User: The target is a DUF2283 domain-containing protein from Geminocystaceae.

Target sequence: MKIRYDNEIDAIYFDLKDIPSYDSDEIKDGVIVDYDKEDNIVGIEVLDFKNKVLLGLTIDDLPFPEQDKLTASQYFNFPVTA

Starting minibinder: GSSAISESFYEKLSILFEKYRDGPPEEMKAYLAEFRKEIKAARKEGEEFDAFEVRILFIKYILAEKKKLEAQ

Here is the predicted structure of the unmutated complex.
Amino acid sequence: MKIRYDNEIDAIYFDLKDIPSYDSDEIKDGVIVDYDKEDNIVGIEVLDFKNKVLLGLTIDDLPFPEQDKLTASQYFNFPVTA
Amino acid sequence: GSSAISESFYEKLSILFEKYRDGPPEEMKAYLAEFRKEIKAARKEGEEFDAFEVRILFIKYILAEKKKLEAQ
Repeated sequence: MKIRYDNEIDAIYFDLKDIPSYDSDEIKDGVIVDYDKEDNIVGIEVLDFKNKVLLGLTIDDLPFPEQDKLTASQYFNFPVTA
Repeated sequence: GSSAISESFYEKLSILFEKYRDGPPEEMKAYLAEFRKEIKAARKEGEEFDAFEVRILFIKYILAEKKKLEAQ
């Protein structure tokens, strides 16, 4: 998995397969899923990412393949100080 | 990655940008939908590009143009 982040617009891309996408779908506002020719997920884009996480977005709200969840989840976990 | 967008494909995207640059903010999803159709057509024609970089470029352009309109 390769991560790309644009700090100007707070956009993150989770590049799951390092292959070009064939098709894309905005599954919810500011969340775009990229697919290959067989409809396998190859990338996930989240606009306003840090803002969405602060407002409650979690790894389980996004269609990550199970094998990618552990690695991706570290970008959703912000320390909560007691 | 290489963002080797052909001049023909870039010109199509530029026309789309100009068509919708002054559009209302509530029509942003319609602009993205047309943009995705152009991306899908280019993929079928064998164009190679980075979909994330192209989407980010489009979003930044739209936001910049709308800020200019609000300042005027």

All structures and binding outcomes here are computed predictions rather than laboratory measurements.

In the binder, Arg36 on helix 2 forms a salt bridge with target Glu26, and Leu63 on helix 3 grazes target Ile9. If we change Arg36 to Lys and Leu63 to Trp, does binding suffer?

Reply: Yes, predicted binding suffers, so the start remains the working design. No reliable bound structure emerges, and neither substitution can be blamed individually.

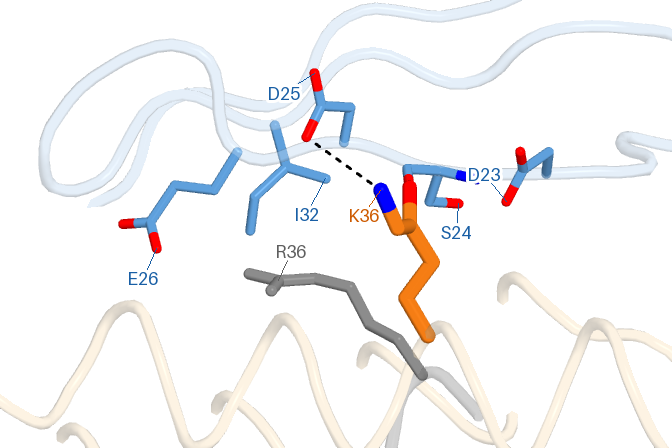
Arg36 to Lys near target Glu26 and Ile32, with the old side chain gray, the new one orange and target residues blue. Dashes in these pictures mark polar contacts in a single prediction; a bond that most other predictions lack is treated as absent in the text.

User: Binder Arg43, on helix 2, lies against target Pro20 and hydrogen-bonds to the backbone of target Ser21. Claim: Arg43 to Ile makes a better binder. Agree or disagree?

Reply: Agree, it is predicted to bind better and becomes the working design. Ile43 and binder Lys44 settle against target Tyr22, and binder Arg36 meets target Ile32, though binder Lys60 leaves target Ile9. A compact hydrophobic side chain probably suits the tyrosine ring.

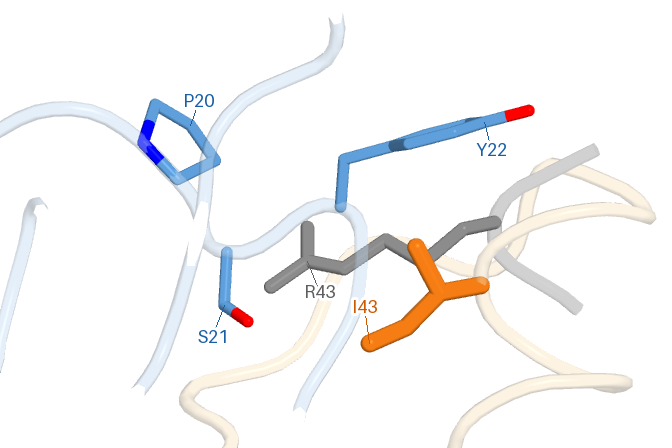
Arg43 to Ile beside target Pro20, Ser21 and Tyr22.

User: Binder Ile56, on helix 3, rests on target Ile9. What would you expect from Ile56 to Thr?

Reply: Expect weaker binding, so Ile56 stays. Threonine touches target Asp6 and Ile9, while binder Phe52 loses target Ile12. The smaller, more polar residue is probably a poorer partner for Ile9.

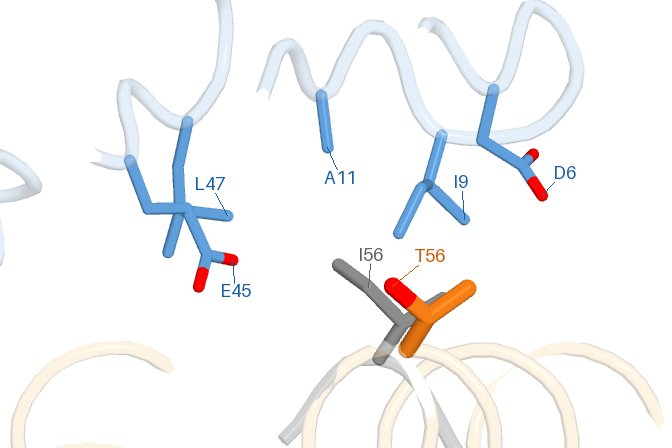
Ile56 to Thr near target Asp6 and Ile9.

User: Binder Gly23, in a loop, and Phe35, on helix 2, have no consistent target contact. With Gly23 to Ala and Phe35 to Val, does binding suffer?

Reply: No, predicted binding actually improves greatly, and both join the working design. Neither new residue steadily touches the target, and binder Arg55 loses some packing against target Glu45, so contacts don't explain the gain. Either substitution might help the binder's own fold.

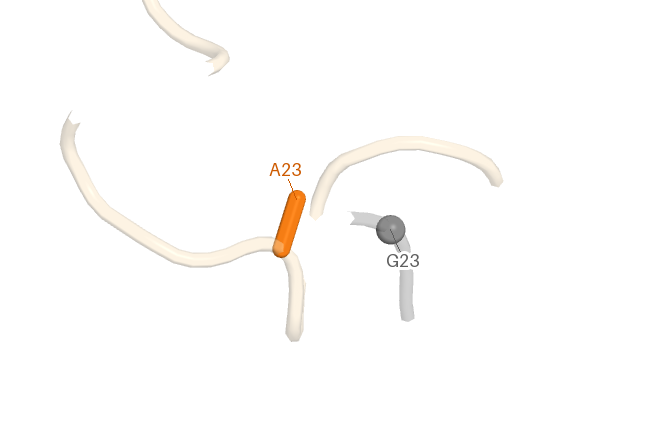
Gly23 to Ala, with no target residue close enough to show.

User: Binder Arg21, on helix 1, has no regular target partner, while Ile56 touches target Ile9. Claim: Arg21 to Lys with Ile56 to Thr beats the working design. Agree or disagree?

Reply: Disagree; modelled binding is worse, and both are dropped. Lys21 stays off the interface, Thr56 again meets target Asp6 and Ile9, and binder Arg55 gains target Ile32. Threonine is the likelier cause, given its earlier effect alone.

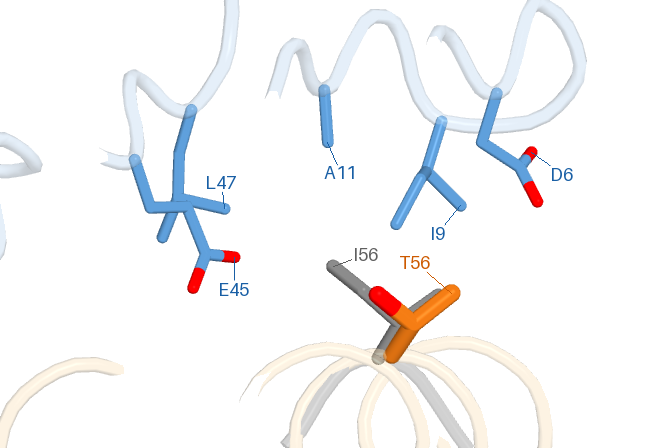
Ile56 to Thr near target Asp6, Ile9 and Ala11.

User: Binder Tyr31, on helix 2, makes no lasting target contact. What would you expect from Tyr31 to Phe?

Reply: Expect much weaker binding, so Tyr31 stays. Phenylalanine also lacks a target partner. Binder Lys29, Lys40 and Lys44 gain contacts with target Asp29, Ser24 and Asp23, respectively, which doesn't explain the loss. The missing hydroxyl may matter within the binder.

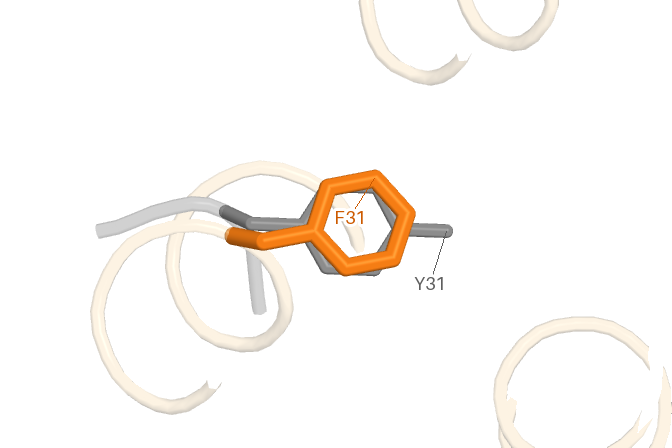
Tyr31 to Phe, with no target residue near enough to draw.

User: Binder Arg55, on helix 3, forms salt bridges with target Asp34 and Glu45 and a hydrogen bond with target Ser24. If we change Arg55 to Asn, does binding suffer?

Reply: Yes, predicted binding suffers badly, and Arg55 is kept. The binder can no longer be placed with confidence. Asparagine, short and neutral, presumably cannot engage both acids.

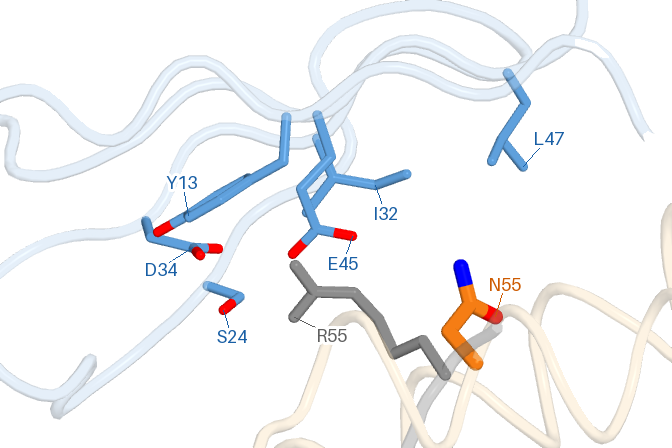
Arg55 to Asn near target Ser24, Asp34 and Glu45.

User: Binder Arg36 contacts target Glu26 and Ile32, and binder Ile43 contacts target Ser21 and Tyr22. Claim: Arg36 to Phe with Ile43 to Val improves binding. Agree or disagree?

Reply: Disagree; computed binding is far worse, and neither is kept. Phe36 retains target Ile32 but loses the salt bridge, and Val43 has no steady contact. Binder Arg55 gains packing but loses its hydrogen bond to target Ser24. Lost charge and shorter reach could both contribute.

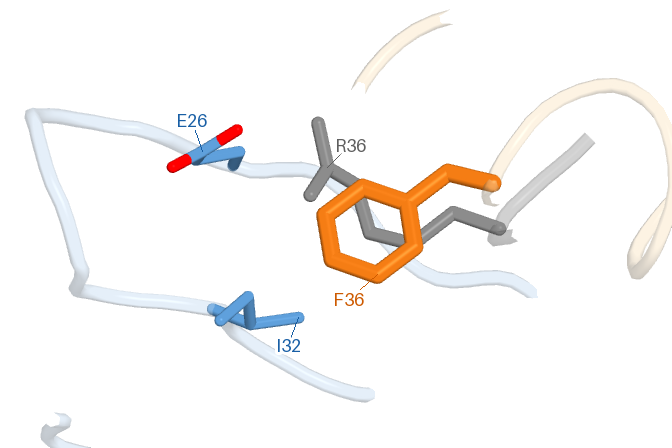
Arg36 to Phe beside target Glu26 and Ile32.

User: Binder Ala51, on helix 3, just brushes target Ser21. What would you expect from Ala51 to Val?

Reply: Expect roughly unchanged binding, so the working design keeps alanine. Valine sits against target Ser21, and binder Phe52 picks up target Ala11. This spot seems to tolerate extra bulk without rewarding it.

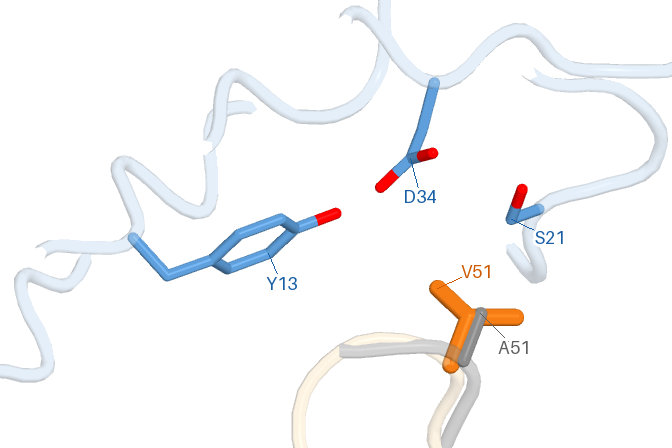
Ala51 to Val near target Tyr13, Ser21 and Asp34.

User: On binder helix 3, Phe52 nestles among target Arg4, Ile12, Tyr13 and Glu45, and Ile59 against target Ile9 and Leu47. With Phe52 to Lys and Ile59 to Leu, does binding suffer?

Reply: Yes, predicted binding falls sharply, and both are discarded. The binder shifts: Lys52 touches target Tyr13 and hydrogen-bonds with target Ile19 and Ser21, Leu59 keeps only target Ile9, and helix 2 loses packing. Removing the aromatic ring plausibly unseats the interface, though leucine may contribute.

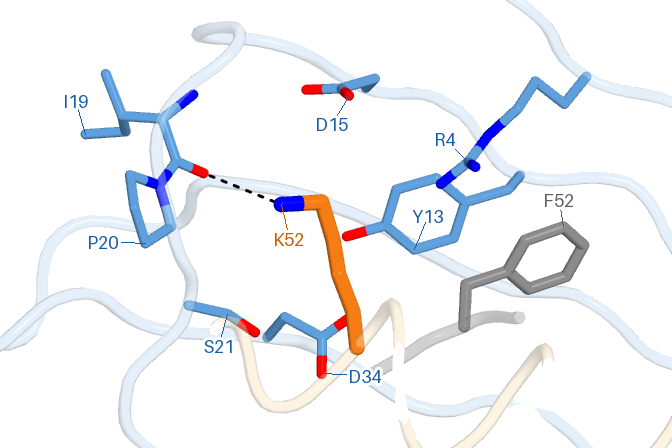
Phe52 to Lys near target Arg4, Tyr13, Ile19 and Ser21.

User: Binder Arg55 links target Ser24, Asp34 and Glu45. Claim: Arg55 to Lys, which keeps the charge, binds better. Agree or disagree?

Reply: Disagree; it is predicted to bind far worse, so arginine stays. Lysine pairs only with target Glu45, and binder Glu53 loses its salt bridge to target Arg4. Charge alone seems insufficient: arginine's broad guanidinium group can span several partners.

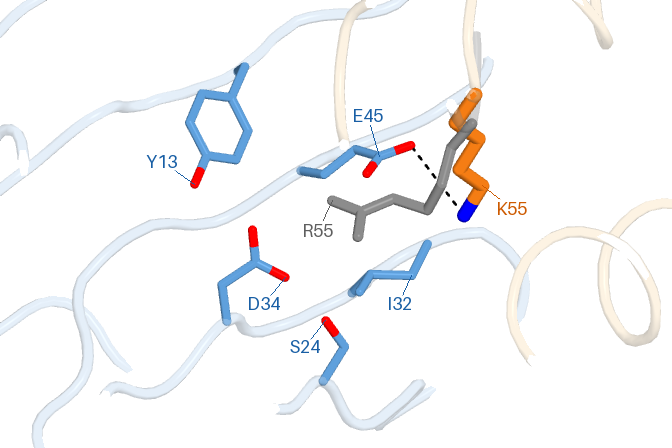
Arg55 to Lys near target Ser24, Asp34 and Glu45.

User: What would you expect from Ile43 to Leu, beside target Ser21 and Tyr22, together with Arg55 to Lys at those same target acids?

Reply: Expect much weaker binding; neither carries forward. Leu43 only skims its neighbours, and Lys55 again bridges only to target Glu45. Lysine could account for the loss, leaving leucine's effect uncertain.

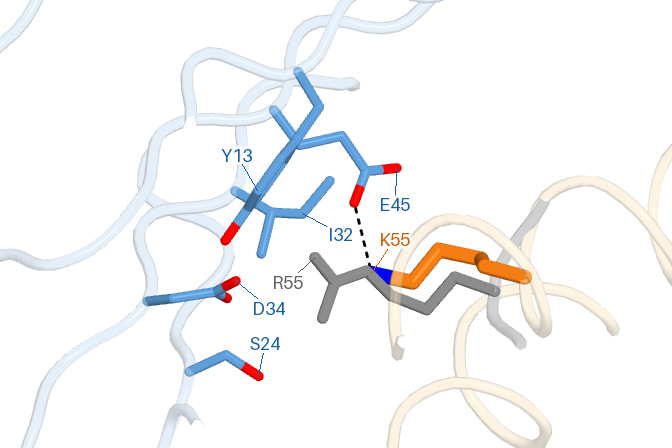
Arg55 to Lys near target Ile32, Asp34 and Glu45.

User: Binder Lys29, on helix 2, forms a salt bridge with target Asp29. If we change Lys29 to Tyr, does binding suffer?

Reply: Yes, modelled binding weakens, so lysine stays. Tyrosine hardly reaches that aspartate, and the lost charge pairing is the likely cost.

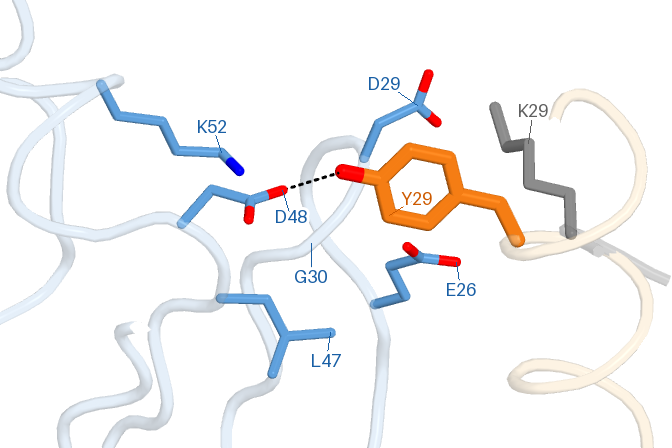
Lys29 to Tyr near target Glu26 and Asp29.

User: Binder Ile39, on helix 2, has no stable target contact, while Ile59 touches target Ile9 and Leu47. Claim: Ile39 to Leu with Ile59 to Arg is an improvement. Agree or disagree?

Reply: Disagree; predicted binding is far worse, and both are dropped. No dependable bound arrangement appears. A charge on that hydrophobic patch is suspect, but this design cannot separate the substitutions.

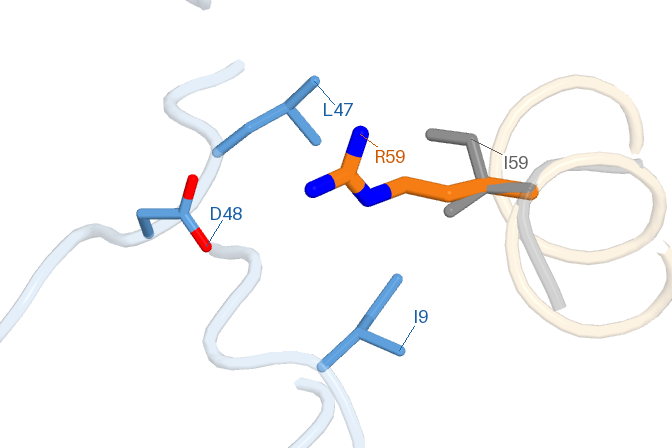
Ile59 to Arg near target Ile9, Leu47 and Asp48.

User: Binder Lys44, on helix 2, leans on target Tyr22. What would you expect from Lys44 to Glu?

Reply: Expect stronger binding; this becomes the working design. Glu44 keeps the packing and adds a hydrogen bond to Tyr22, probably helping because carboxylates are good acceptors. Binder Lys40 also reaches that tyrosine, and binder Lys29 pairs with target Glu26, although binder Arg55 loses its hydrogen bond to target Ser24.

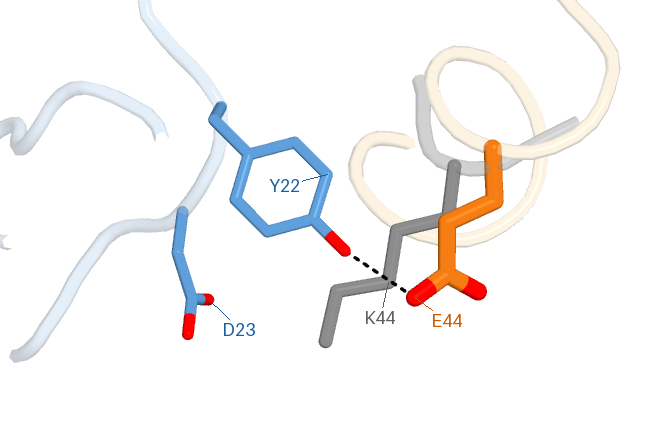
Lys44 to Glu beside target Tyr22 and Asp23.

User: Binder Ile59 still covers target Ile9 and Leu47. With Ile59 to Arg alone, does binding suffer?

Reply: Yes, predicted binding suffers severely, so Ile59 stays. Again there is no trustworthy bound structure. Arginine alone is enough, probably because its charge is poorly accommodated against nonpolar side chains.

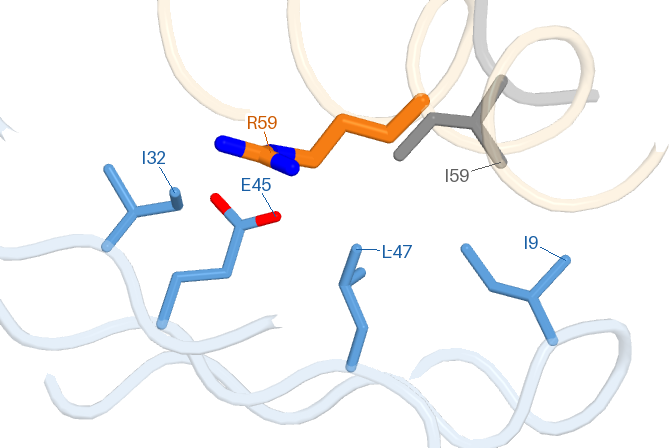
Ile59 to Arg near target Ile9, Ile32 and Leu47.

User: Binder Ile56 still rests on target Ile9. Claim: with Glu44 in the binder, Ile56 to Thr improves binding. Agree or disagree?

Reply: Disagree; computed binding is far worse, and isoleucine is retained. Thr56 touches target Asp6 but no longer Ile9, again suggesting that this position needs hydrophobic bulk.

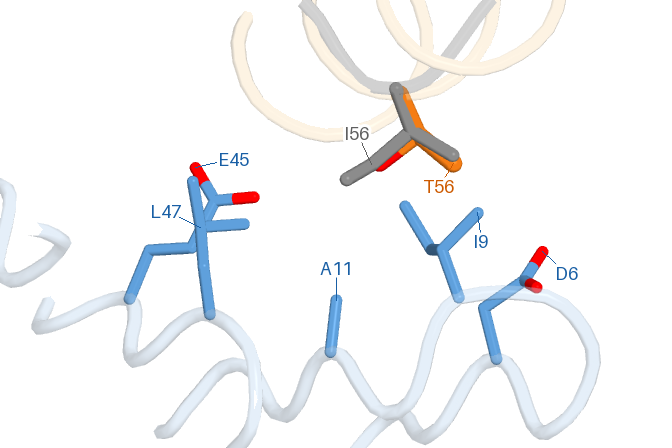
Ile56 to Thr near target Asp6, Ile9 and Leu47.

User: Binder Ile43 sits against target Tyr22. What would you expect from Ile43 to Met?

Reply: Expect weaker binding, so Ile43 stays. Methionine touches target Ser21 and Tyr22, but that tyrosine loses its hydrogen bond with binder Glu44 and its contact with binder Lys40. Binder Lys29 also parts from target Glu26. The longer, flexible side chain may disturb the fit of helix 2.

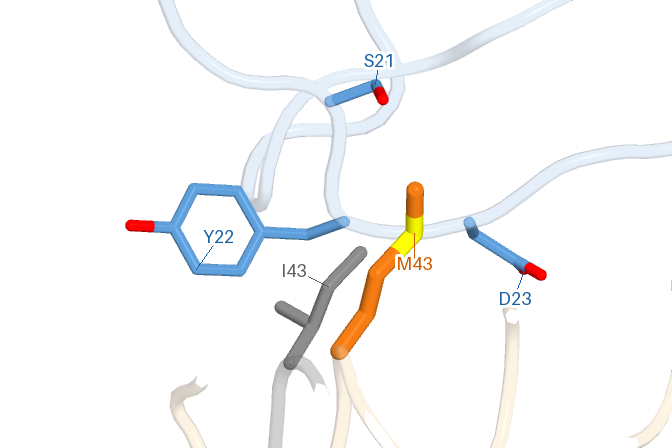
Ile43 to Met beside target Ser21, Tyr22 and Asp23.

User: Which design is best overall?

Reply: The one combining Gly23 to Ala, Phe35 to Val, Arg43 to Ile and Lys44 to Glu. It is predicted to bind far better than the start, with a confidently modelled interface.

Final sequence: GSSAISESFYEKLSILFEKYRDAPPEEMKAYLAEVRKEIKAAIEEGEEFDAFEVRILFIKYILAEKKKLEAQ

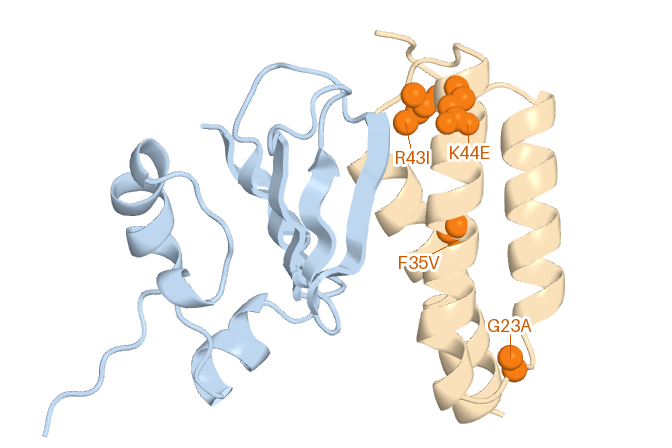
The final complex, with the target pale blue, the binder pale orange and side chains that differ from the start as orange spheres.

User: What does this target want from a binder?

Reply: On binder helix 3, the predictions favor hydrophobic Ile56 and Ile59 over the target's Ile9 and Leu47 patch, and arginine at 55 spanning target Asp34 and Glu45. Aromatic Phe52 against target Arg4, Tyr13 and Glu45 probably matters too. On helix 2, they favor branched Ile43 and hydrogen-bonding Glu44 against target Tyr22.

Complementary charges surround these contacts: binder Lys29 and Arg36 with target Glu26, binder Lys40 with target Asp23, binder Lys60 with target Asp6 and Glu8, and binder Asp50 and Glu53 with target Arg4. Away from the interface, the predictions favor binder Tyr31 and the pairing of Ala23 with Val35. They argue against tyrosine at binder position 29, phenylalanine at 31, methionine at 43, lysine or asparagine at 55, threonine at 56 and arginine at 59.